# Designing a minibinder against ribosomal RNA methyltransferase E

A site that mixes greasy and charged side chains poses two problems: covering the nonpolar surface closely, and leaving nearby polar groups with water or a partner. Here the site belongs to ribosomal RNA small subunit methyltransferase E from the Parcubacteria group, and the binder has 87 residues. All structures and binding effects below are model predictions, not experimental findings.

Target sequence: MHRFFIEENIGESSKFKLPEDILRQIKNILKIKRGEKITIFDATGFDFISEYSGEDYVSIVEKLPNRREPERHIFLFQSILKKDKMEWIFQKGTEAGVYEFVPVLSSRSVKKDFNLLRAQKIIKEAAEQSGRGRIPGIREIMDFGEALEFVQKERVTGIIADPNSKKQLLEAMREPKIGIFIGPEGGFTEKEIAEAKECGFKAYSLGRLNLRSESAALVASWLMAQ

Starting binder: HEELSLEERFYALLRELDELMDSADEEMMRALRRYRRNGGGGDEEAYQRFTADLARILANADDEADDILRELRELFSDDDVFFFFNI

Backbone model:
């Protein structure tokens, strides 16, 4: 059954008019016929089992909580990487259950920006394909200090990847809101690790041999979702 | 036997992609259970191998997904790909 994200609240009506872009996909590409079932979902974590009318709307048959939506909110604070690596993280992080992406400009970042609109598109498509009940958020770029302040303000439990830590990330406590800080290609500086620890972050290792940053991000996210 | 229609081919490729993702997750879960059974937490070399295995499984799944996505793009023109993937 195909799933389509609706950017507006679907509401309580028994009928819902499909956005034109979705309608074109239904009619022209997927060739879904009158009476066939599709799922639509909004950002509320519910799936709406629907029946296509053959026209420009669906009839809502059933509203169900999305059971595949992760219970924990994983905030991935990813230091900016090269374009193809960042896009891979957005796609795979969404599939792994990331709740929100927070791009970070850290001291050793070589790449300093990325295309936010393209990132949002990648995240939306990955959420649709993976059966998520929400579209993960993405924030505008923060510097490292701003990211530490965000964690405190949002009451997120902060953890930071440090290959020198004796503590294994697998053993970290699974809190309801977890912020995972992943460094750039060159890693975090000792000063950045120290600043995070002063803010109450715990430093954890994914092993002493360095994983690539994009691999560390996905492994960390998957481990924290378990 | 008979050739698949465009729609049938499309749905088969989407199913392959879903199965690939489920298989990768199952493989990662097996690696985790194996690591825990073998004493876990105190063995840095085993931990390093475990996290490297997770990264390798994810990378292999990504490579296989690229083949499936390439076949999906070949089924459609650039305009059709835009409508389908919202790209």
């Amino acid at each position: 059954m195909h799933r389509f994200f609706i950017e507006e609240n679907i509401g309580e009506s028994s009928k819902f008019k499909l956005p034109e872009d979705i309608l074109r996909q239904i009619k022209n590409i997927l060739k879904i016929k009158r009476g066939e079932k599709i799922t639509i979902f909004d950002a509320t974590g519910f799936d709406f089992i629907s029946e296509y009318s053959g026209e420009d709307y669906v009839s809502i048959v059933e509203k169900l909580p999305n059971r595949r939506e992760p219970e924990r909110h994983i905030f991935l604070f990813q230091s900016i990487l090269k374009k193809d690596k960042m896009e891979w993280i957005f796609q795979k992080g969404t599939e792994a259950g990331v709740y929100e992406f927070v791009p970070v400009l850290s001291s050793r970042s070589v790449k300093k920006d990325f295309n936010l609109l393209r990132a949002q598109k990648i995240i939306k498509e990955a959420a649709e394909q993976s059966g998520r009940g929400r579209i993960p958020g993405i924030r505008e770029i923060m510097d490292f200090g701003e990211a530490l302040e965000f964690v405190q303000k949002e009451r997120v439990t902060g953890i930071i990847a440090d290959p020198n830590s004796k503590k294994q990330l697998l053993e970290a406590m699974r809190e309801p809101k977890i912020g995972i800080f992943i460094g750039p290609e060159g890693g975090f500086t000792e000063k950045e690790i120290a600043e995070a620890k002063e803010c109450g972050f715990k430093a954890y290792s994914l092993g002493r041999l360095n994983l690539r940053s994009e691999s560390a991000a996905l492994v960390a996210s998957w481990l924290m979702a378990q | 036997h008979e050739e698949l229609s465009l729609e049938e081919r499309f749905y088969a490729l989407l199913r392959e992609l879903d199965e690939l993702m489920d298989s990768a997750d199952e493989e990662m879960m097996r690696a985790l259970r194996r690591y825990r059974r073998n004493g876990g937490g105190g063995d840095e070399e085993a931990y390093q191998r475990f996290t490297a295995d997770l990264a390798r499984i994810l990378a292999n799944a990504d490579d296989e997904a690229d083949d499936i996505l390439r076949e999906l793009r070949e089924l459609f023109s650039d305009d059709d790909v835009f409508f389908f993937f919202n790209i």

Each trial changes the parent sequence, meaning the best binder so far.

## The two helices and the tail

Trial 1. What does Q48T+F84Y do, in helix 2 and the tail loop?

Result: The variant is predicted to bind better and becomes the parent sequence. The start has no reliable pose to compare. Now binder Thr48 hydrogen-bonds to the backbone of target Arg208 and rests against Leu209, while binder Tyr84 only grazes the target. Threonine's hydroxyl and methyl plausibly suit this mixed surface, though either change could be responsible.

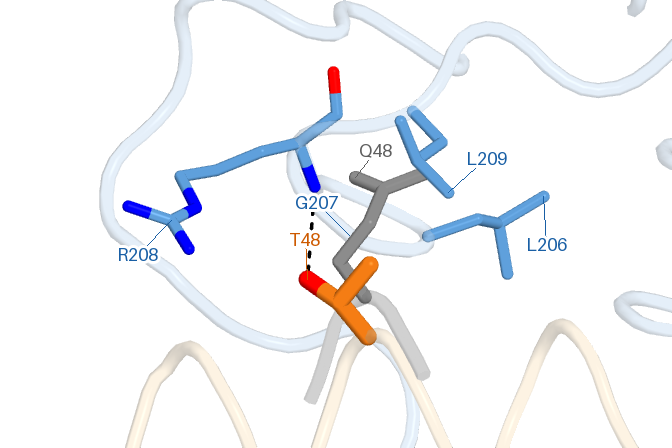
Q48T beside target Leu206 to Leu209, with the old side chain gray, the new one orange and target residues blue. Only one of the repeated predictions is pictured each time, with dashes for its possible hydrogen bonds; only those that persist from model to model count as bonds in the text.

Trial 2. How does L32Y+L58E fare, with one change in each helix?

Result: Predicted binding is far worse, and no dependable pose remains. In the parent sequence, Leu32 lies against target Leu170 and Trp222, and Leu58 against target Leu218. Tyrosine may crowd the first spot, and glutamate may bury a charge at the second.

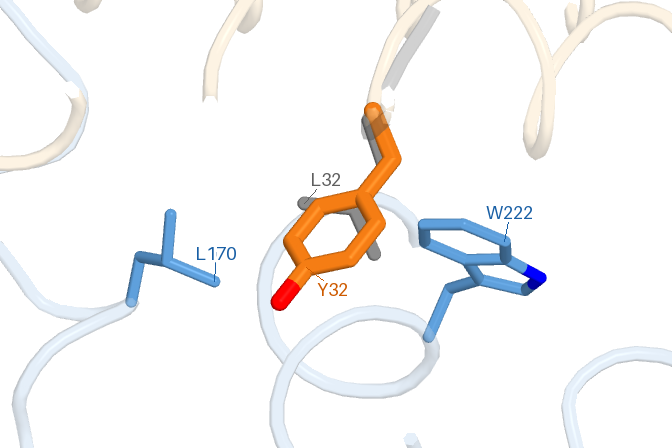
L32Y overlaid on the parent pose, near target Leu170 and Trp222.

Trial 3. What follows from D25N+A65V, in helices 1 and 2?

Result: The pair is predicted to bind about as well and is not kept. Binder Asn25 preserves aspartate's hydrogen bond to target Trp222, suggesting that this bond needs no charge. Binder Val65 brushes target Lys92, where alanine had no steady contact. The tail also gains packing, without evident benefit.

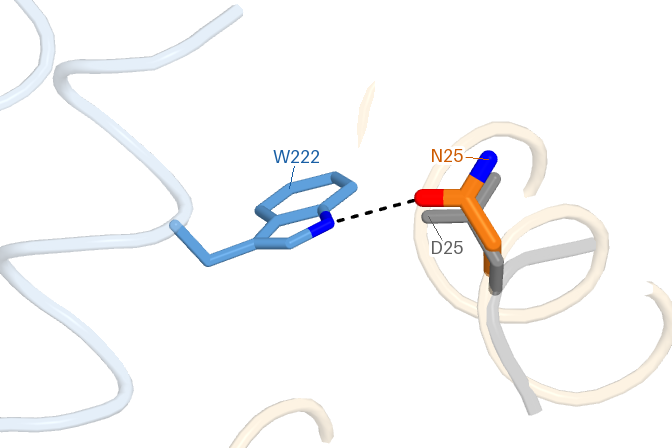
D25N beside target Trp222.

Trial 4. What happens with M28V+L54H, in helices 1 and 2?

Result: This variant is predicted to bind far worse, with no trustworthy pose. Binder Met28 and Leu54 both touch target Trp222 in the parent sequence, and Leu54 also meets Val219 and Leu223. Valine may fall short of the ring, while polar histidine seems ill suited to so oily a patch.

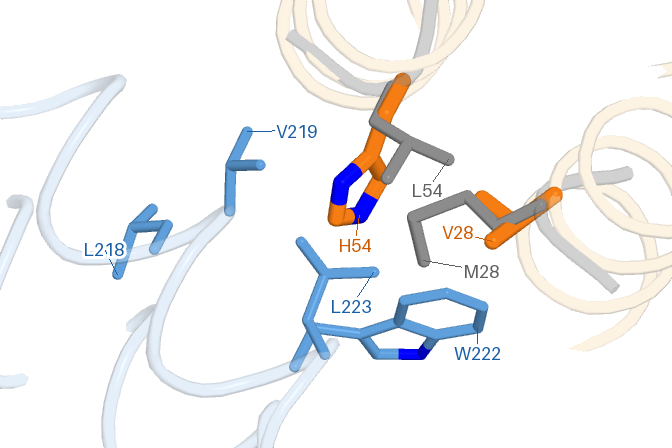
M28V+L54H overlaid on the parent pose, near target Leu218, Val219, Trp222 and Leu223.

Trial 5. How does helix 2 respond to E44R+D62E?

Result: The design is predicted to bind much worse, and its placement becomes uncertain. Binder Glu44 lies against target Arg208, so arginine could repel it. Binder Asp62 hydrogen-bonds to target Trp88 and forms a salt bridge with Lys92. Glutamate keeps that charge, but its extra carbon may spoil the geometry.

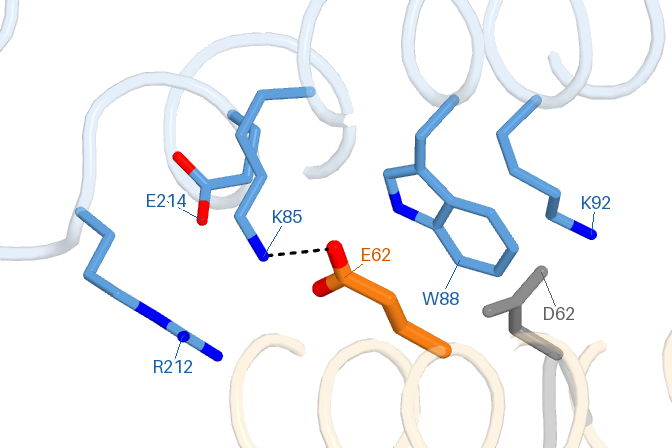
D62E among target Lys85, Trp88, Lys92, Arg212 and Glu214.

Trial 6. What does M21I+M29K do in helix 1?

Result: The pair is predicted to bind better and gives the new parent sequence. Binder Met21 touches target Glu95, Gln129 and Ser130, whereas Ile21 touches Arg68 and Ser130. Binder Lys29 keeps methionine's contact with target Trp222 but loses Gln226. Its long chain can cover a ring while its charge stays in water. The pose also shifts, adding a salt bridge from binder Asp18 to target Arg67, so the gain has no single clear source.

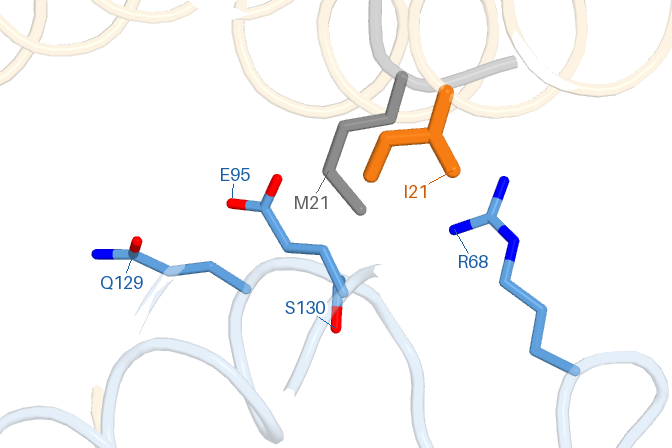
M21I among target Arg68, Glu95, Gln129 and Ser130.

## The aromatic positions and their surroundings

Trial 7. What comes of Y47H+A55F in helix 2?

Result: Far worse binding is predicted, without a settled pose. Binder Tyr47 lies along target Gln168, Leu206 and Gly207 and hydrogen-bonds to the backbones of Leu169 and Ser205. Histidine probably cannot span those partners. Binder Ala55 sits just within reach of target Leu211, Ser215 and Val219, where phenylalanine may not fit.

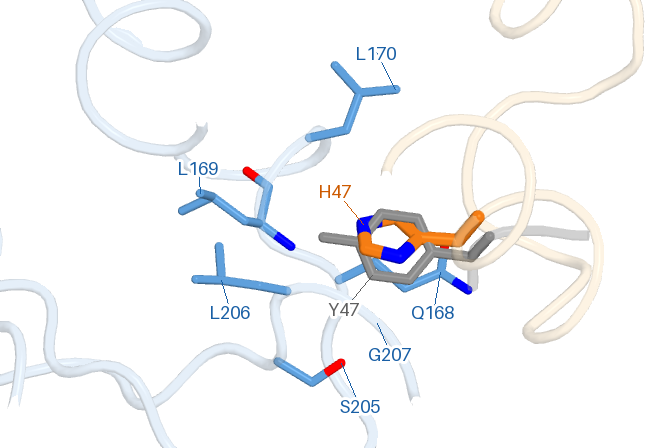
Y47H between target Gln168 to Leu170 and Ser205 to Gly207.

Trial 8. How does E44R+F85M fare, in helix 2 and the tail?

Result: It is predicted to bind far worse and has no reliable pose. Binder Glu44 now forms a salt bridge with target Arg208, which charge reversal would break. Binder Phe85 rests on target Glu128 and Gln129, and methionine lacks its flat face. Both variants carrying Arg44 do badly, though neither isolates it.

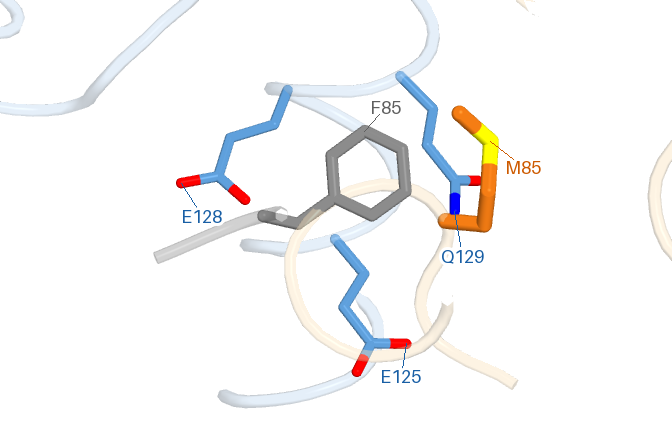
F85M overlaid on the parent pose, near target Glu125, Glu128 and Gln129.

Trial 9. What happens with D25S+F85V, in helix 1 and the tail?

Result: Predicted binding is much worse, with no clear placement. Serine may be too short for the hydrogen bond that aspartate and asparagine at binder position 25 both make to target Trp222. Valine may also cover less of target Glu128 and Gln129 than binder Phe85 does.

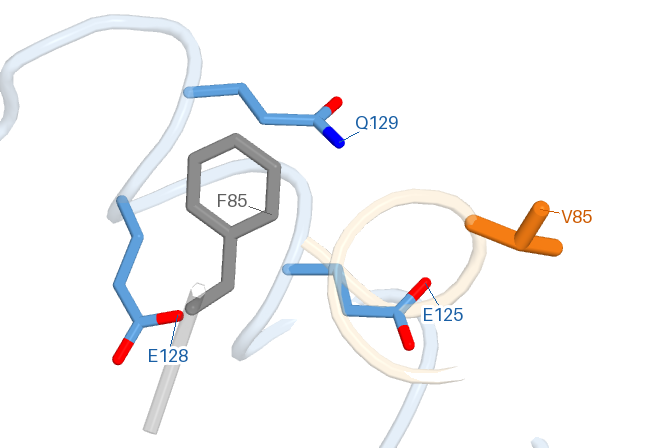
F85V overlaid on the parent pose, near target Glu125, Glu128 and Gln129.

Trial 10. What follows from M28Q+Y47R, in helices 1 and 2?

Result: The variant is predicted to bind far worse, and the pose is unresolved. Glutamine is close in length to binder Met28 but would put a polar amide against target Trp222. Flexible, charged arginine probably cannot reproduce the ring packing and backbone hydrogen bonds of binder Tyr47.

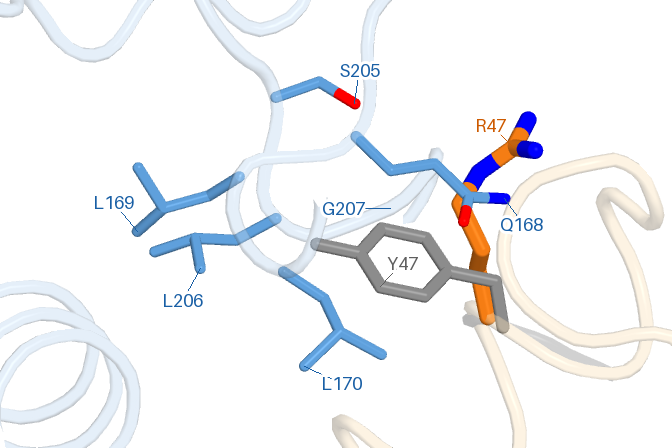
Y47R overlaid on the parent pose, near target Gln168 to Leu170 and Ser205 to Gly207.

Trial 11. What does D18A+L58F do, in helices 1 and 2?

Result: The pair is predicted to bind far better and becomes the parent sequence. Binder Leu58 reaches target Leu218 and Val219, while Phe58 adds Trp88, Lys92, Ala96 and Trp222, apparently filling a roomy pocket. Binder Ala18 gives up aspartate's salt bridges to target Arg67 and Arg68 and only skims Gln129. As the pose shifts, binder Ile21 gains target Glu95 and Gln129. The larger ring is a plausible cause, but removing Asp18 may also help.

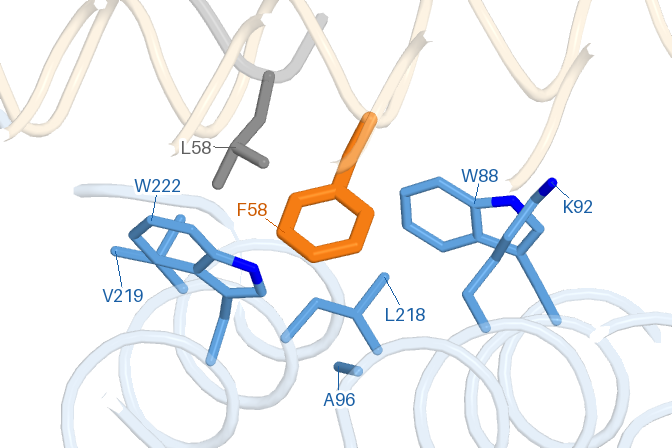
L58F among target Trp88, Lys92, Ala96, Leu218, Val219 and Trp222.

## Helix 1 and the loops

Trial 12. How does helix 1 respond to Y11T+M28N?

Result: The design is predicted to bind far worse, with no dependable pose. Binder Tyr11 hardly reaches target Ile29, so its contacts explain little. Replacing binder Met28 with short, polar asparagine probably weakens the packing against target Trp222.

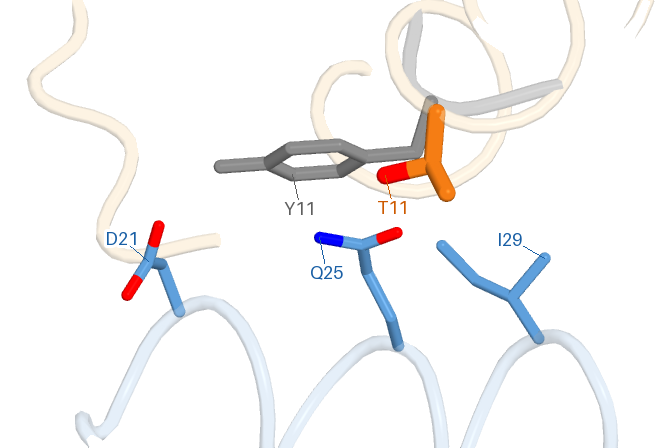
Y11T overlaid on the parent pose, near target Asp21, Gln25 and Ile29.

Trial 13. What comes of L17D+M28N in helix 1?

Result: Far worse binding is predicted, and the placement is uncertain. Binder Leu17 only brushes target Gln129, although aspartate could destabilize the helix itself. Every replacement of binder Met28 accompanies a large loss, which suggests that its contact with target Trp222 matters, but each comes with a second change.

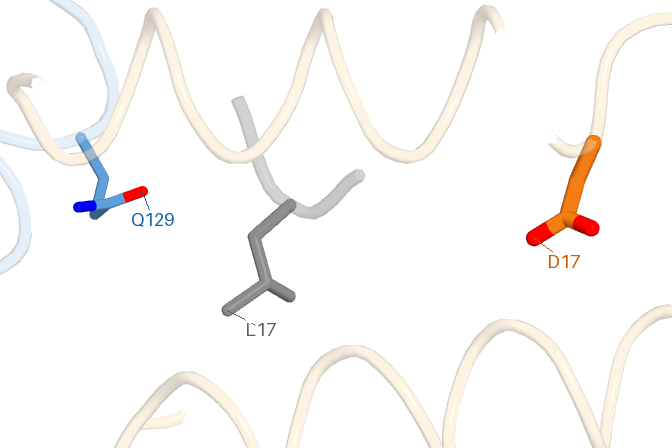
L17D overlaid on the parent pose, near target Gln129.

Trial 14. What happens with F10Y+G41P, in helix 1 and the connecting loop?

Result: Predicted binding is essentially unchanged, so the parent sequence stays. Neither ring at binder position 10 steadily touches the target. Binder Pro41 settles against target Glu171, which glycine only grazes, while binder Phe85 loses its packing with target Glu125. These small differences may cancel.

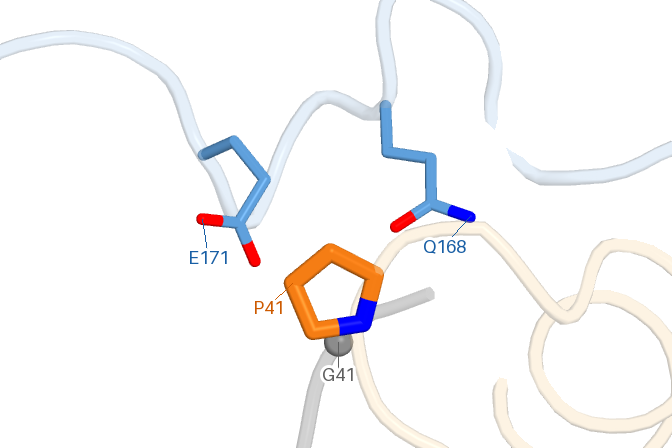
G41P near target Gln168 and Glu171.

Trial 15. How does L14R+F85H fare, in helix 1 and the tail?

Result: It is predicted to bind about equally well and is not kept. Binder Arg14, like leucine, only skims target Gln129, now also brushing Glu128. Binder His85 loses phenylalanine's backbone hydrogen bond to target Glu125 and its packing with Glu125 and Gln129. Those contacts seem dispensable here, so the losses in trials 8 and 9 may owe more to positions 44 and 25.

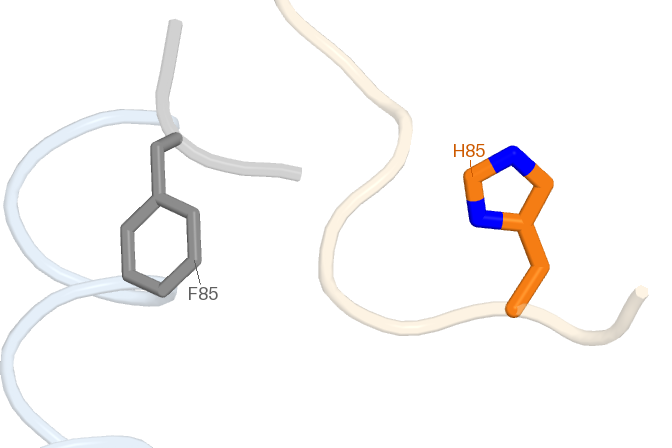
F85H, with the old binder overlaid on the new pose and no target residue near enough to draw.

Trial 16. What does G41P+A61I do, in the connecting loop and helix 2?

Result: The variant is predicted to bind about the same and is set aside. Binder Pro41 again meets target Glu171, and Ile61 presses on target Lys92, which alanine scarcely reaches. Salt bridges to target Arg68 and Lys92 appear, but packing with Val219, Trp88 and Glu125 recedes, perhaps offsetting them.

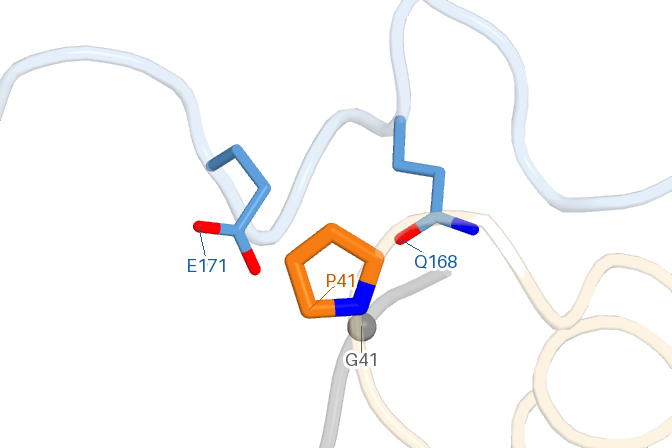
G41P beside target Gln168 and Glu171.

## The whole interface

The best design comes from trial 11 and carries D18A+M21I+M29K+Q48T+L58F+F84Y. It is predicted to bind far better than the start, with a confidently modelled interface.

Final binder: HEELSLEERFYALLRELAELIDSADEEMKRALRRYRRNGGGGDEEAYTRFTADLARIFANADDEADDILRELRELFSDDDVFFYFNI

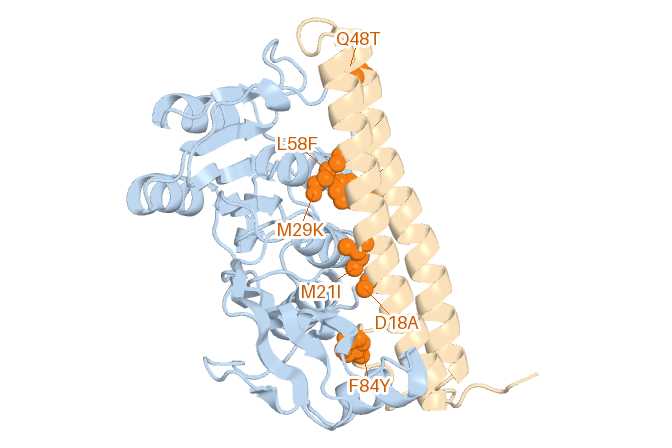
The final complex, with the target pale blue, the binder pale orange and side chains that differ from the start as orange spheres.

The predictions favor close nonpolar packing around target Leu218, Val219, Trp222 and Leu223. The binder supplies this with Met28, Leu32, Leu54 and a large ring at Phe58, while Ile21 covers target Glu95, Gln129 and Ser130.

Around that core, they favor polar groups with the right reach: binder Tyr47 and Thr48 for the target backbone, Asp25 or Asn25 for target Trp222, Asp62 for target Trp88, and an acid at binder position 44 near target Arg208. Binder positions 10, 14, 41, 61 and 65 appear more tolerant.

The predictions argue against polar or shorter side chains in the core, a bulky ring at binder position 55, replacing binder Tyr47, and positive charge facing target Arg208. Because changes come in pairs, each preference remains an inference.